# Fitting a helical minibinder to a Methanobrevibacter repeat protein

A tyrosine stands near the end of a tetratricopeptide repeat protein from Methanobrevibacter, offering a binder both a ring to lean on and a hydroxyl for hydrogen bonding. It belongs to a largely helical site that also includes a charged loop. This protein was the target for a 71-residue minibinder. Every structure and binding effect described here, however believable, was computed rather than measured.

Target sequence: MTTDNHLNSFAELDCETTENHSKTAEELLNVENLDFDNTRYLAEILFKLKRYDESIKQLKRALSLSHDDELLTLIGITYFKMREYETAISIDSRNLNFYLEYISLLMIDGEVEKAKKMYNRMLLYFPLFDKSFDEIEATYQNVIIYSRHI

Starting binder: DDDDERKKDREEVREELKELLKEAEEDVKEAKKMLESSGGSSEEDKKELQVAANALMIMIAILRTALRSLQ

Structure prediction before any mutation:
């Protein structure tokens, strides 16, 4: 999942780093009235620890301290990791990656009509998007055929 | 035997898809960076770059979905 700037920084943690992040998370959770920057940092640590519900709570708190569209994207990314795809899209409706990835998921589940509806919804926010639904479906079929030959 | 060989083939395809995904992700990052810094580029160049970025984003979405289903 990309916001282009932050998804790759949410990389997997090794065991030693996980222990340090858990310790930092508990320290920050005990601080009353955490400021904006540290609330964002706490949310990032919780996300890296896969404590997604807690991460969303802190992202929403950070958003209440200062409006920042990046926070909406981070909340959306977190919902996407939780497999709450429509929630993610409703939170950050101008994130093209969310639409394309959900359309792909719907197609692999056989929900082609729902995928087409989501494509049309995507066009409300990306009216100049240059690929038709048929072109997306063709690309999907090519990749799926290749991946299923194992 | 045949089951082990099929399992090895699936892992090889999975690794190929991961490599394609990584390359596509790097290419889209570069394309978006070029779009953001394109004060000297023509509108035709920007449109071509946006078309390429959109194609890559479709591929990225599909590759992520395929990798999830191969687990």
């Amino acid at each position: 999942m990309t916001t282009d700037n932050h998804l790759n920084s949410f990389a997997e943690l090794d065991c030693e780093t996980t222990e340090n992040h858990s310790k930092t998370a508990e320290e920050l959770l005990n601080v009353e009235n955490l400021d904006f920057d540290n609330t964002r940092y706490l949310a990032e640590i919780l996300f890296k620890l896969k404590r997604y519900d807690e991460s969303i709570k802190q992202l929403k708190r950070a958003l209440s301290l200062s409006h920042d569209d990046e926070l909406l994207t981070l909340i959306g990314i977190t919902y996407f990791k939780m497999r709450e795809y429509e929630t993610a899209i409703s939170i950050d409706s101008r994130n093209l990656n969310f639409y394309l990835e959900y359309i792909s998921l719907l197609m692999i589940d056989g929900e082609v009509e729902k995928a087409k509806k989501m494509y049309n919804r995507m066009l409300l926010y990306f009216p100049l998007f240059d690929k038709s639904f048929d072109e997306i479906e063709a690309t999907y079929q090519n990749v799926i055929i290749y991946s299923r030959h194992i | 035997d045949d089951d082990d060989e099929r399992k090895k083939d699936r892992e090889e395809v999975r690794e190929e898809l991961k490599e394609l995904l990584k390359e596509a992700e790097e290419d889209v990052k570069e394309a978006k960076k070029m779009l953001e810094s394109s004060g000297g580029s023509s509108e035709e160049d920007k449109k071509e770059l946006q078309v390429a970025a959109n194609a890559l984003m479709i591929m990225i979405a599909i590759l992520r979905t395929a990798l999830r289903s191969l687990q």

The binder's first helix met the target's Tyr146, Ser147 and Ile150. Its second helix ran from the target's loop at Asp130, across a largely nonpolar patch around Leu100 and Val143, to Glu101 and Ile108. Each new design made replacements in the best binder so far, called the template.

## The first helix and Tyr146

As a variant of the starting template, Val13Asp + Leu17Ser + Asn54Tyr + Ala66Thr was predicted to be a weaker binder. The binder's Val13 had rested against the target's Ser147 and Ile150, and its Leu17 against Tyr146. Making both polar may have removed useful packing, but the variant could not be placed reliably, and no single replacement can be blamed.

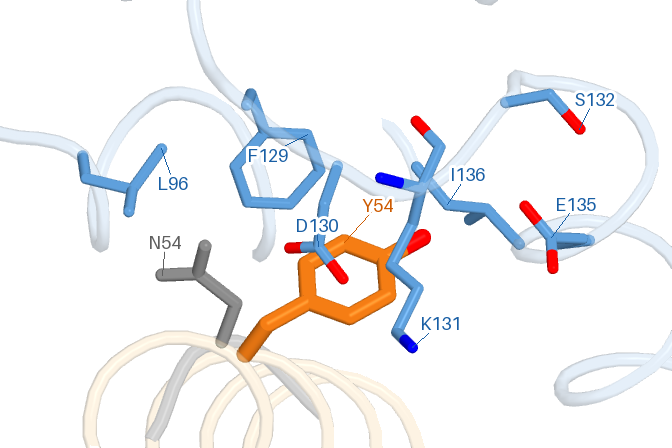
Asn54Tyr laid onto the template's pose near the target's Phe129 and Asp130, with the old side chain gray, the new one orange and target residues blue. Throughout, dashed lines are the polar contacts of just the one model drawn; the text counts only contacts that most of the models share.

Next came Leu17Phe + Lys29Ser, which tended to leave modelled binding alone. The larger ring kept the contact with the target's Tyr146 and reached Val143 and Ser147, while Ser29 gave up a glancing contact with the target's Asp4 and Asn8. Elsewhere, the binder's Leu70 met Ser147 and its Met59 left Val143, so gains and losses may have cancelled.

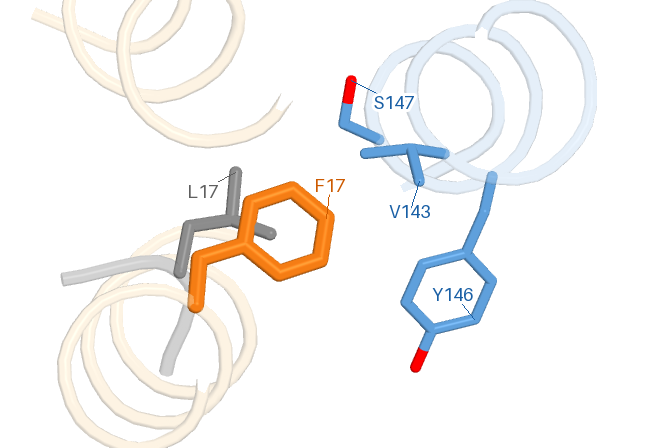
Leu17Phe beside the target's Val143, Tyr146 and Ser147.

## Along the second helix

The Ala61Asn variant's predicted affinity decreased. Alanine's methyl group had sat against the target's Leu100 and Glu101, in the middle of the interface. No dependable structure emerged for the variant, but a larger, polar amide probably fits poorly in so close a space.

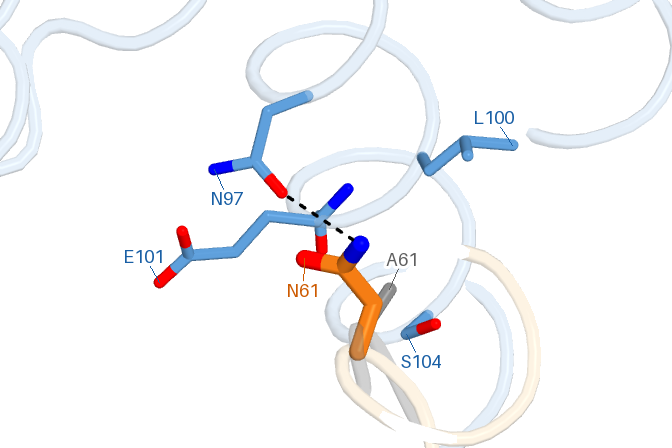
Ala61Asn among the target's Asn97, Leu100, Glu101 and Ser104.

Given Glu16Met + Ile62Leu, the design was expected to fall short of the template. The binder's Glu16 had hydrogen-bonded to the target's Tyr146, a role methionine fills poorly. Its Ile62 had nestled against the target's Thr139, Tyr140 and Val143, where leucine's different branching might alter the fit. With the new pose uncertain, either could be responsible.

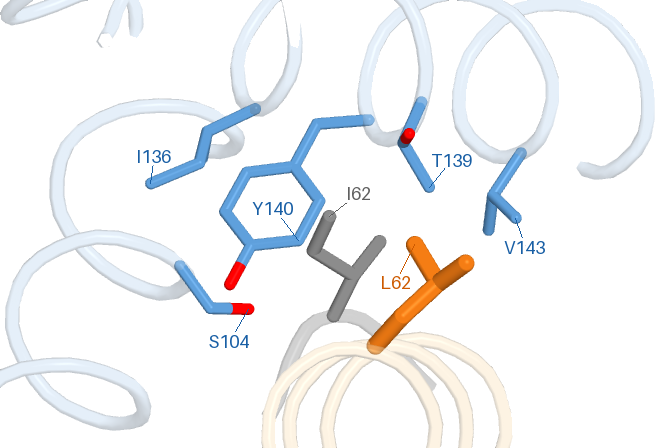
Ile62Leu near the target's Thr139, Tyr140 and Val143.

Met59Glu + Leu63Phe + Arg64Tyr + Leu70Lys made a weaker predicted binder than the template. It removed the salt bridge from the binder's Arg64 to the target's Glu101 and put a charge where Met59 had touched the target's nonpolar Val143. Both are plausible costs, whereas the leucines had only grazed the target. No trustworthy pose was available to tell these effects apart.

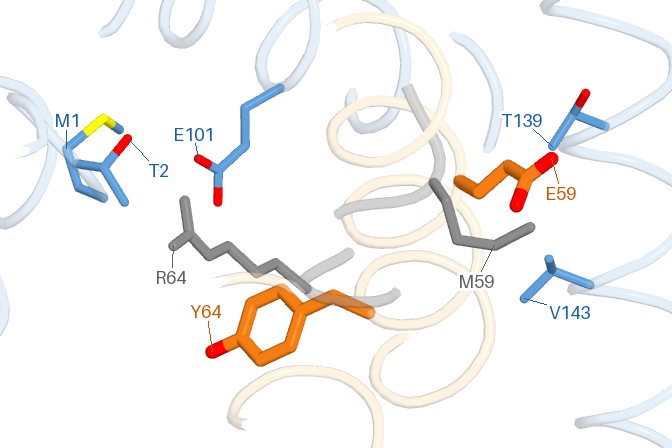
Arg64Tyr and Met59Glu laid onto the template's pose, with the target's Glu101, Thr139 and Val143.

Consider Val51His + Asn54Tyr, which left computed binding about where it was. His51 kept valine's contact with the target's Asp130 and added a hydrogen bond to it. Tyr54 lost asparagine's bond to that same residue and lay against the target's Leu96, Leu128 and Phe129. The binder's Met59 and Arg64 also lost packing, suggesting an even trade overall.

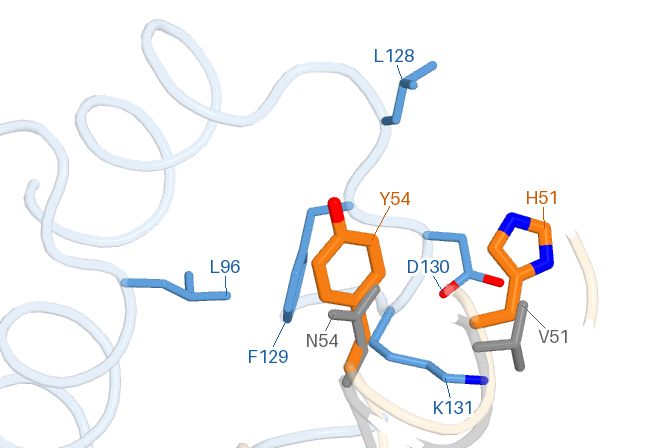
Asn54Tyr and Val51His beside the target's Leu96 and Leu128 through Lys131.

With Ala61Gly alone, predicted affinity fell. Glycine removed the methyl group that had touched the target's Leu100 and Glu101, and it also tends to loosen helices. Either effect could explain the loss, although the variant's placement was too uncertain to say.

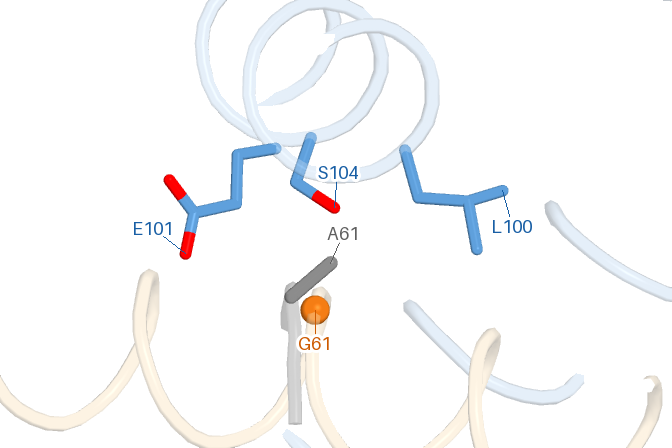
Ala61Gly opposite the target's Leu100, Glu101 and Ser104.

Carrying Glu16Met + Asn54Ile + Ala66Asn + Arg68Met, the next design was expected to bind less well than the template. Nonpolar side chains replaced the binder's polar links to the target's Tyr146, Asp130 and Glu101, while Asn66 brought an amide near the target's Val143 and Ile144. Removing Arg68 might have eased repulsion from the target's Arg83, but any relief was apparently outweighed. The new contacts could not be established.

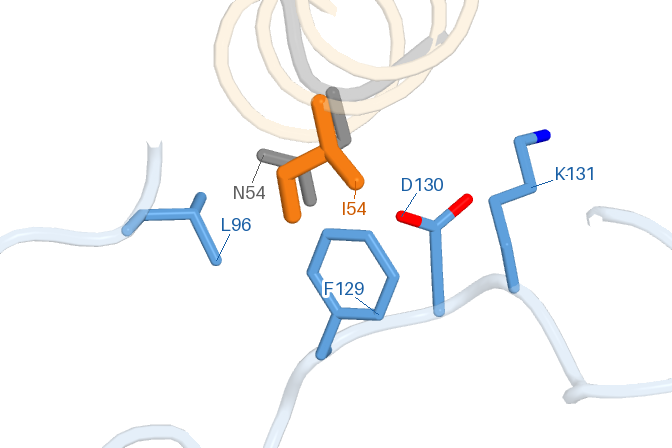
Asn54Ile laid onto the template's pose by the target's Leu96, Phe129, Asp130 and Lys131.

## The surfaces around Ser104 and Ser147

As a variant of the template, Thr65Leu was modelled as a weaker binder. Threonine had fitted against the target's Ser104, Leu105 and Ile108. Leucine might seem a natural partner for the nonpolar pair, but it gave no convincing pose, and its extra bulk may have held the helices apart.

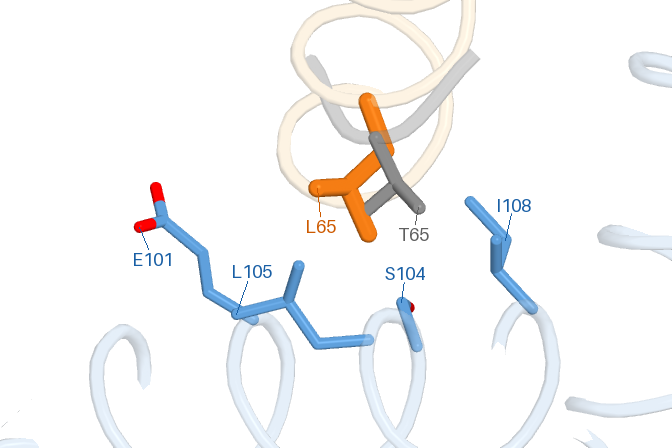
Thr65Leu facing the target's Ser104, Leu105 and Ile108.

Then came Arg10Glu + Leu17Ile, which tended to worsen predicted binding. The binder's Arg10 had only brushed the target's Ile150, but reversing its charge made an acidic stretch of the binder more acidic still. Isoleucine may also have met the target's Tyr146 less comfortably than leucine. Without a reliable structure, both remain guesses.

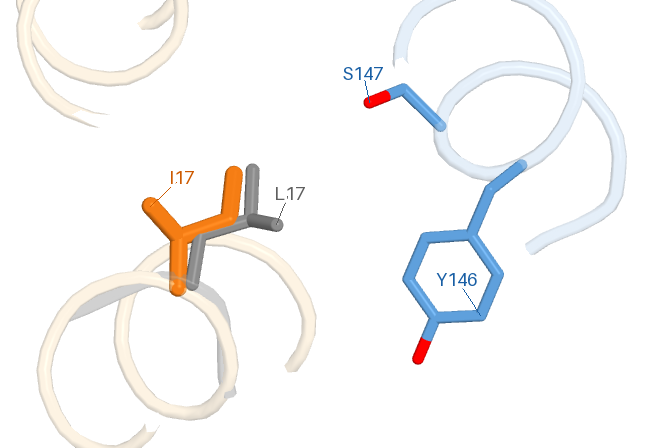
Leu17Ile next to the target's Tyr146 and Ser147.

The Leu17His + Thr65Ala variant's predicted affinity increased, and it became the template. His17 stayed against the target's Tyr146 and added a hydrogen bond to Ser147. Ala65 still touched the target's Ser104 and Leu105, though no longer Ile108. The gain came even as the binder lost Met59's packing and Arg64's salt bridge. The new bond, an easier fit for alanine, or both could account for it.

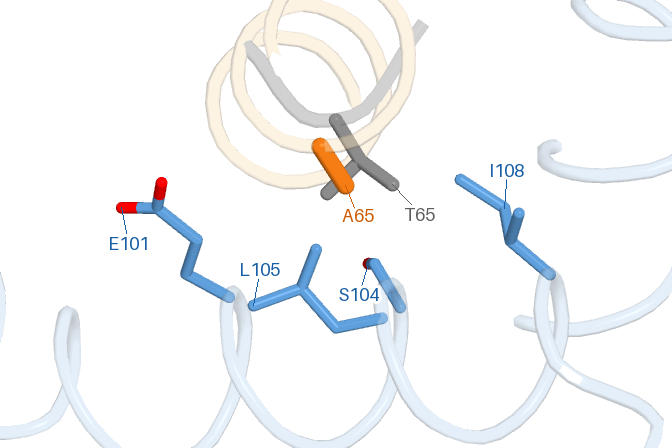
Thr65Ala with the target's Glu101, Ser104, Leu105 and Ile108.

## The loop at Asp130

Given Val51Ser, the design was expected to surpass the new template by a wide margin, and it was carried forward. Valine had simply leaned on the target's Asp130, whereas serine hydrogen-bonded to both Asp130 and Lys131. A small hydroxyl probably suits this charged loop better than a hydrocarbon does. The bulkier histidine, tried earlier alongside Asn54Tyr, had bonded only to Asp130.

Other contacts shifted too. The binder's Asn54, Ile62 and Ser69 reached the target's Lys131, Ile144 and Ile108 respectively, while its Val13 left Ile150.

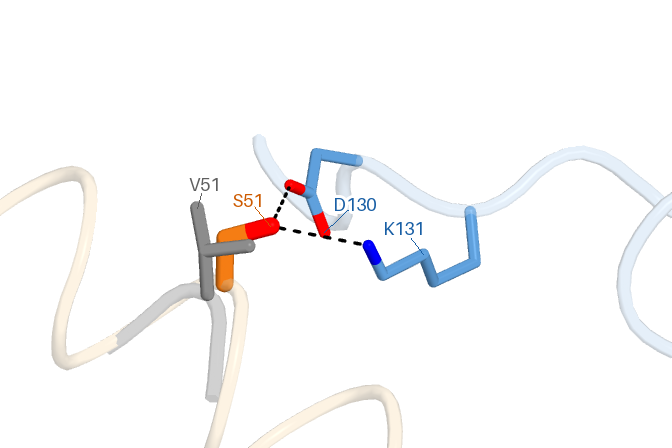
Val51Ser beside the target's Asp130 and Lys131.

## The rim and the nonpolar middle

Val13Ile made an equally effective binder in the predictions and was not kept. In the template, Val13 touched the target's Ser147 and Arg148, while isoleucine touched only Ser147. The binder's recent contacts with the target's Ile144 and Ile108 also disappeared, which suggests that they were not the main source of the preceding gain.

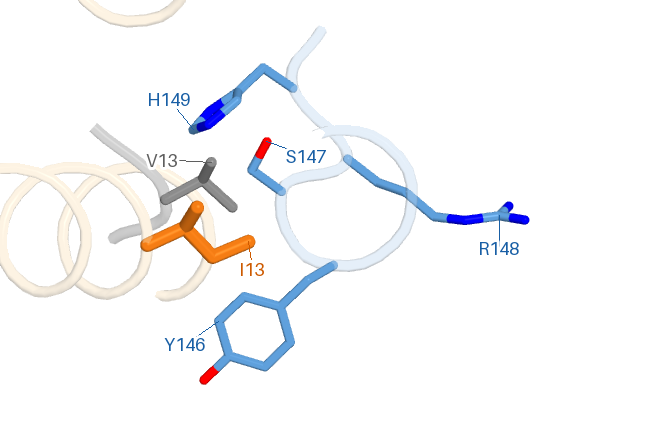
Val13Ile near the target's Tyr146, Ser147, Arg148 and His149.

Consider Glu48Gln + Ala61Gly + Ala66Val + Ser69Val, which tended to improve modelled binding and became the template. Val69 offered the target's Ile108 a more nonpolar partner than serine, and Val66 lightly touched the target's Ile108, Val143 and Ile144. Binder position 48 made no lasting contact before or after.

Gly61 only skimmed the target, while the backbone of the binder's Ile62 gained a hydrogen bond to the target's Ser104. Ile62 also left the target's Ile144, and the binder's Val13 regained Ile150. Since Ala61Gly alone had hurt an earlier template, its effect may depend on its neighbors, or the other replacements may have outweighed its cost.

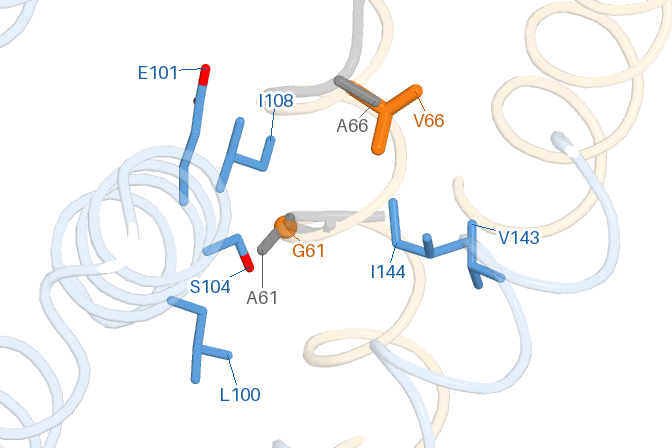
Ala61Gly and Ala66Val with the target's Leu100, Ser104, Ile108, Val143 and Ile144.

The Glu44Gly variant's computed affinity was maintained, and the template stayed as it was. Neither residue at this position in the binder's second helix made a persistent contact with the target, consistent with the lack of effect.

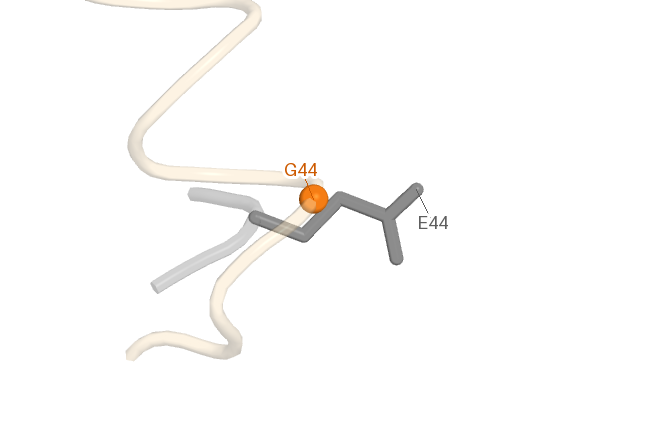
Glu44Gly, with no target residue close enough to be drawn.

Given Glu12Lys + Ile62Val, the design was expected to equal the template, and it was not adopted. Binder position 12 had no stable contact with either charge. Val62 held on to the target's Tyr140 and Val143 but lost Thr139 and the backbone bond to Ser104. The binder's Met59 picked up Thr139, perhaps compensating.

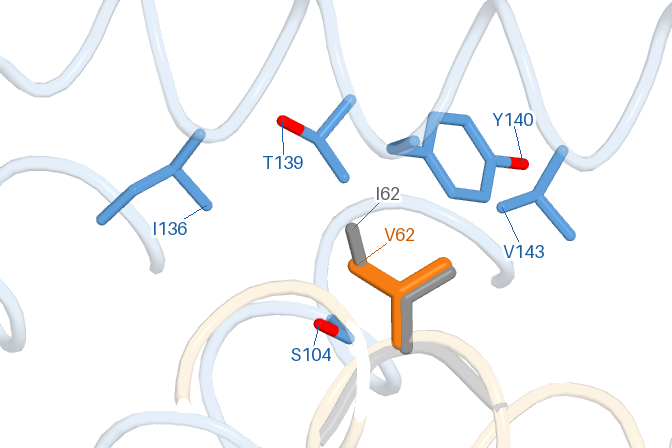
Ile62Val among the target's Ser104, Thr139, Tyr140 and Val143.

## The whole interface

The best design combined Leu17His + Glu48Gln + Val51Ser + Ala61Gly + Thr65Ala + Ala66Val + Ser69Val. It was predicted to bind far better than the starting binder, with a confidently modelled interface.

Final binder: DDDDERKKDREEVREEHKELLKEAEEDVKEAKKMLESSGGSSEEDKKQLQSAANALMIMIGILRAVLRVLQ

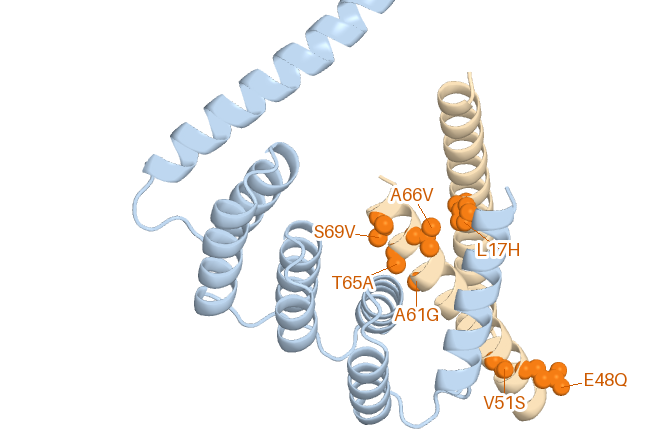
The final complex, with the target pale blue, the binder pale orange and side chains that differ from the start as orange spheres.

The predictions favor polar partners for the target's loop. Serine at binder position 51, bonding to Asp130 and Lys131, was the clearest single gain, and the binder's Asn54 bonded to Asp130 beside it. On the first helix, the favored arrangement has Glu16 and His17 bonding to the target's Tyr146 and Ser147, with Val13 packed nearby.

Across the middle, they favor nonpolar side chains. The binder's Met57, Ile58, Met59 and Ile62 covered this surface, although the first two were never varied, and valine appeared tolerable at 62. Farther along, the best design had small residues at 61 and 65, valines at 66 and 69, and Arg68 paired with the target's Glu101. Those replacements arrived in groups, so their separate contributions are unknown.

The predictions argue most directly against added bulk, such as asparagine at binder position 61 or leucine at 65, and against assuming that glycine at 61 helps alone. More tentatively, they disfavor putting charges on the binder's packing positions or stripping away several of its polar links at once.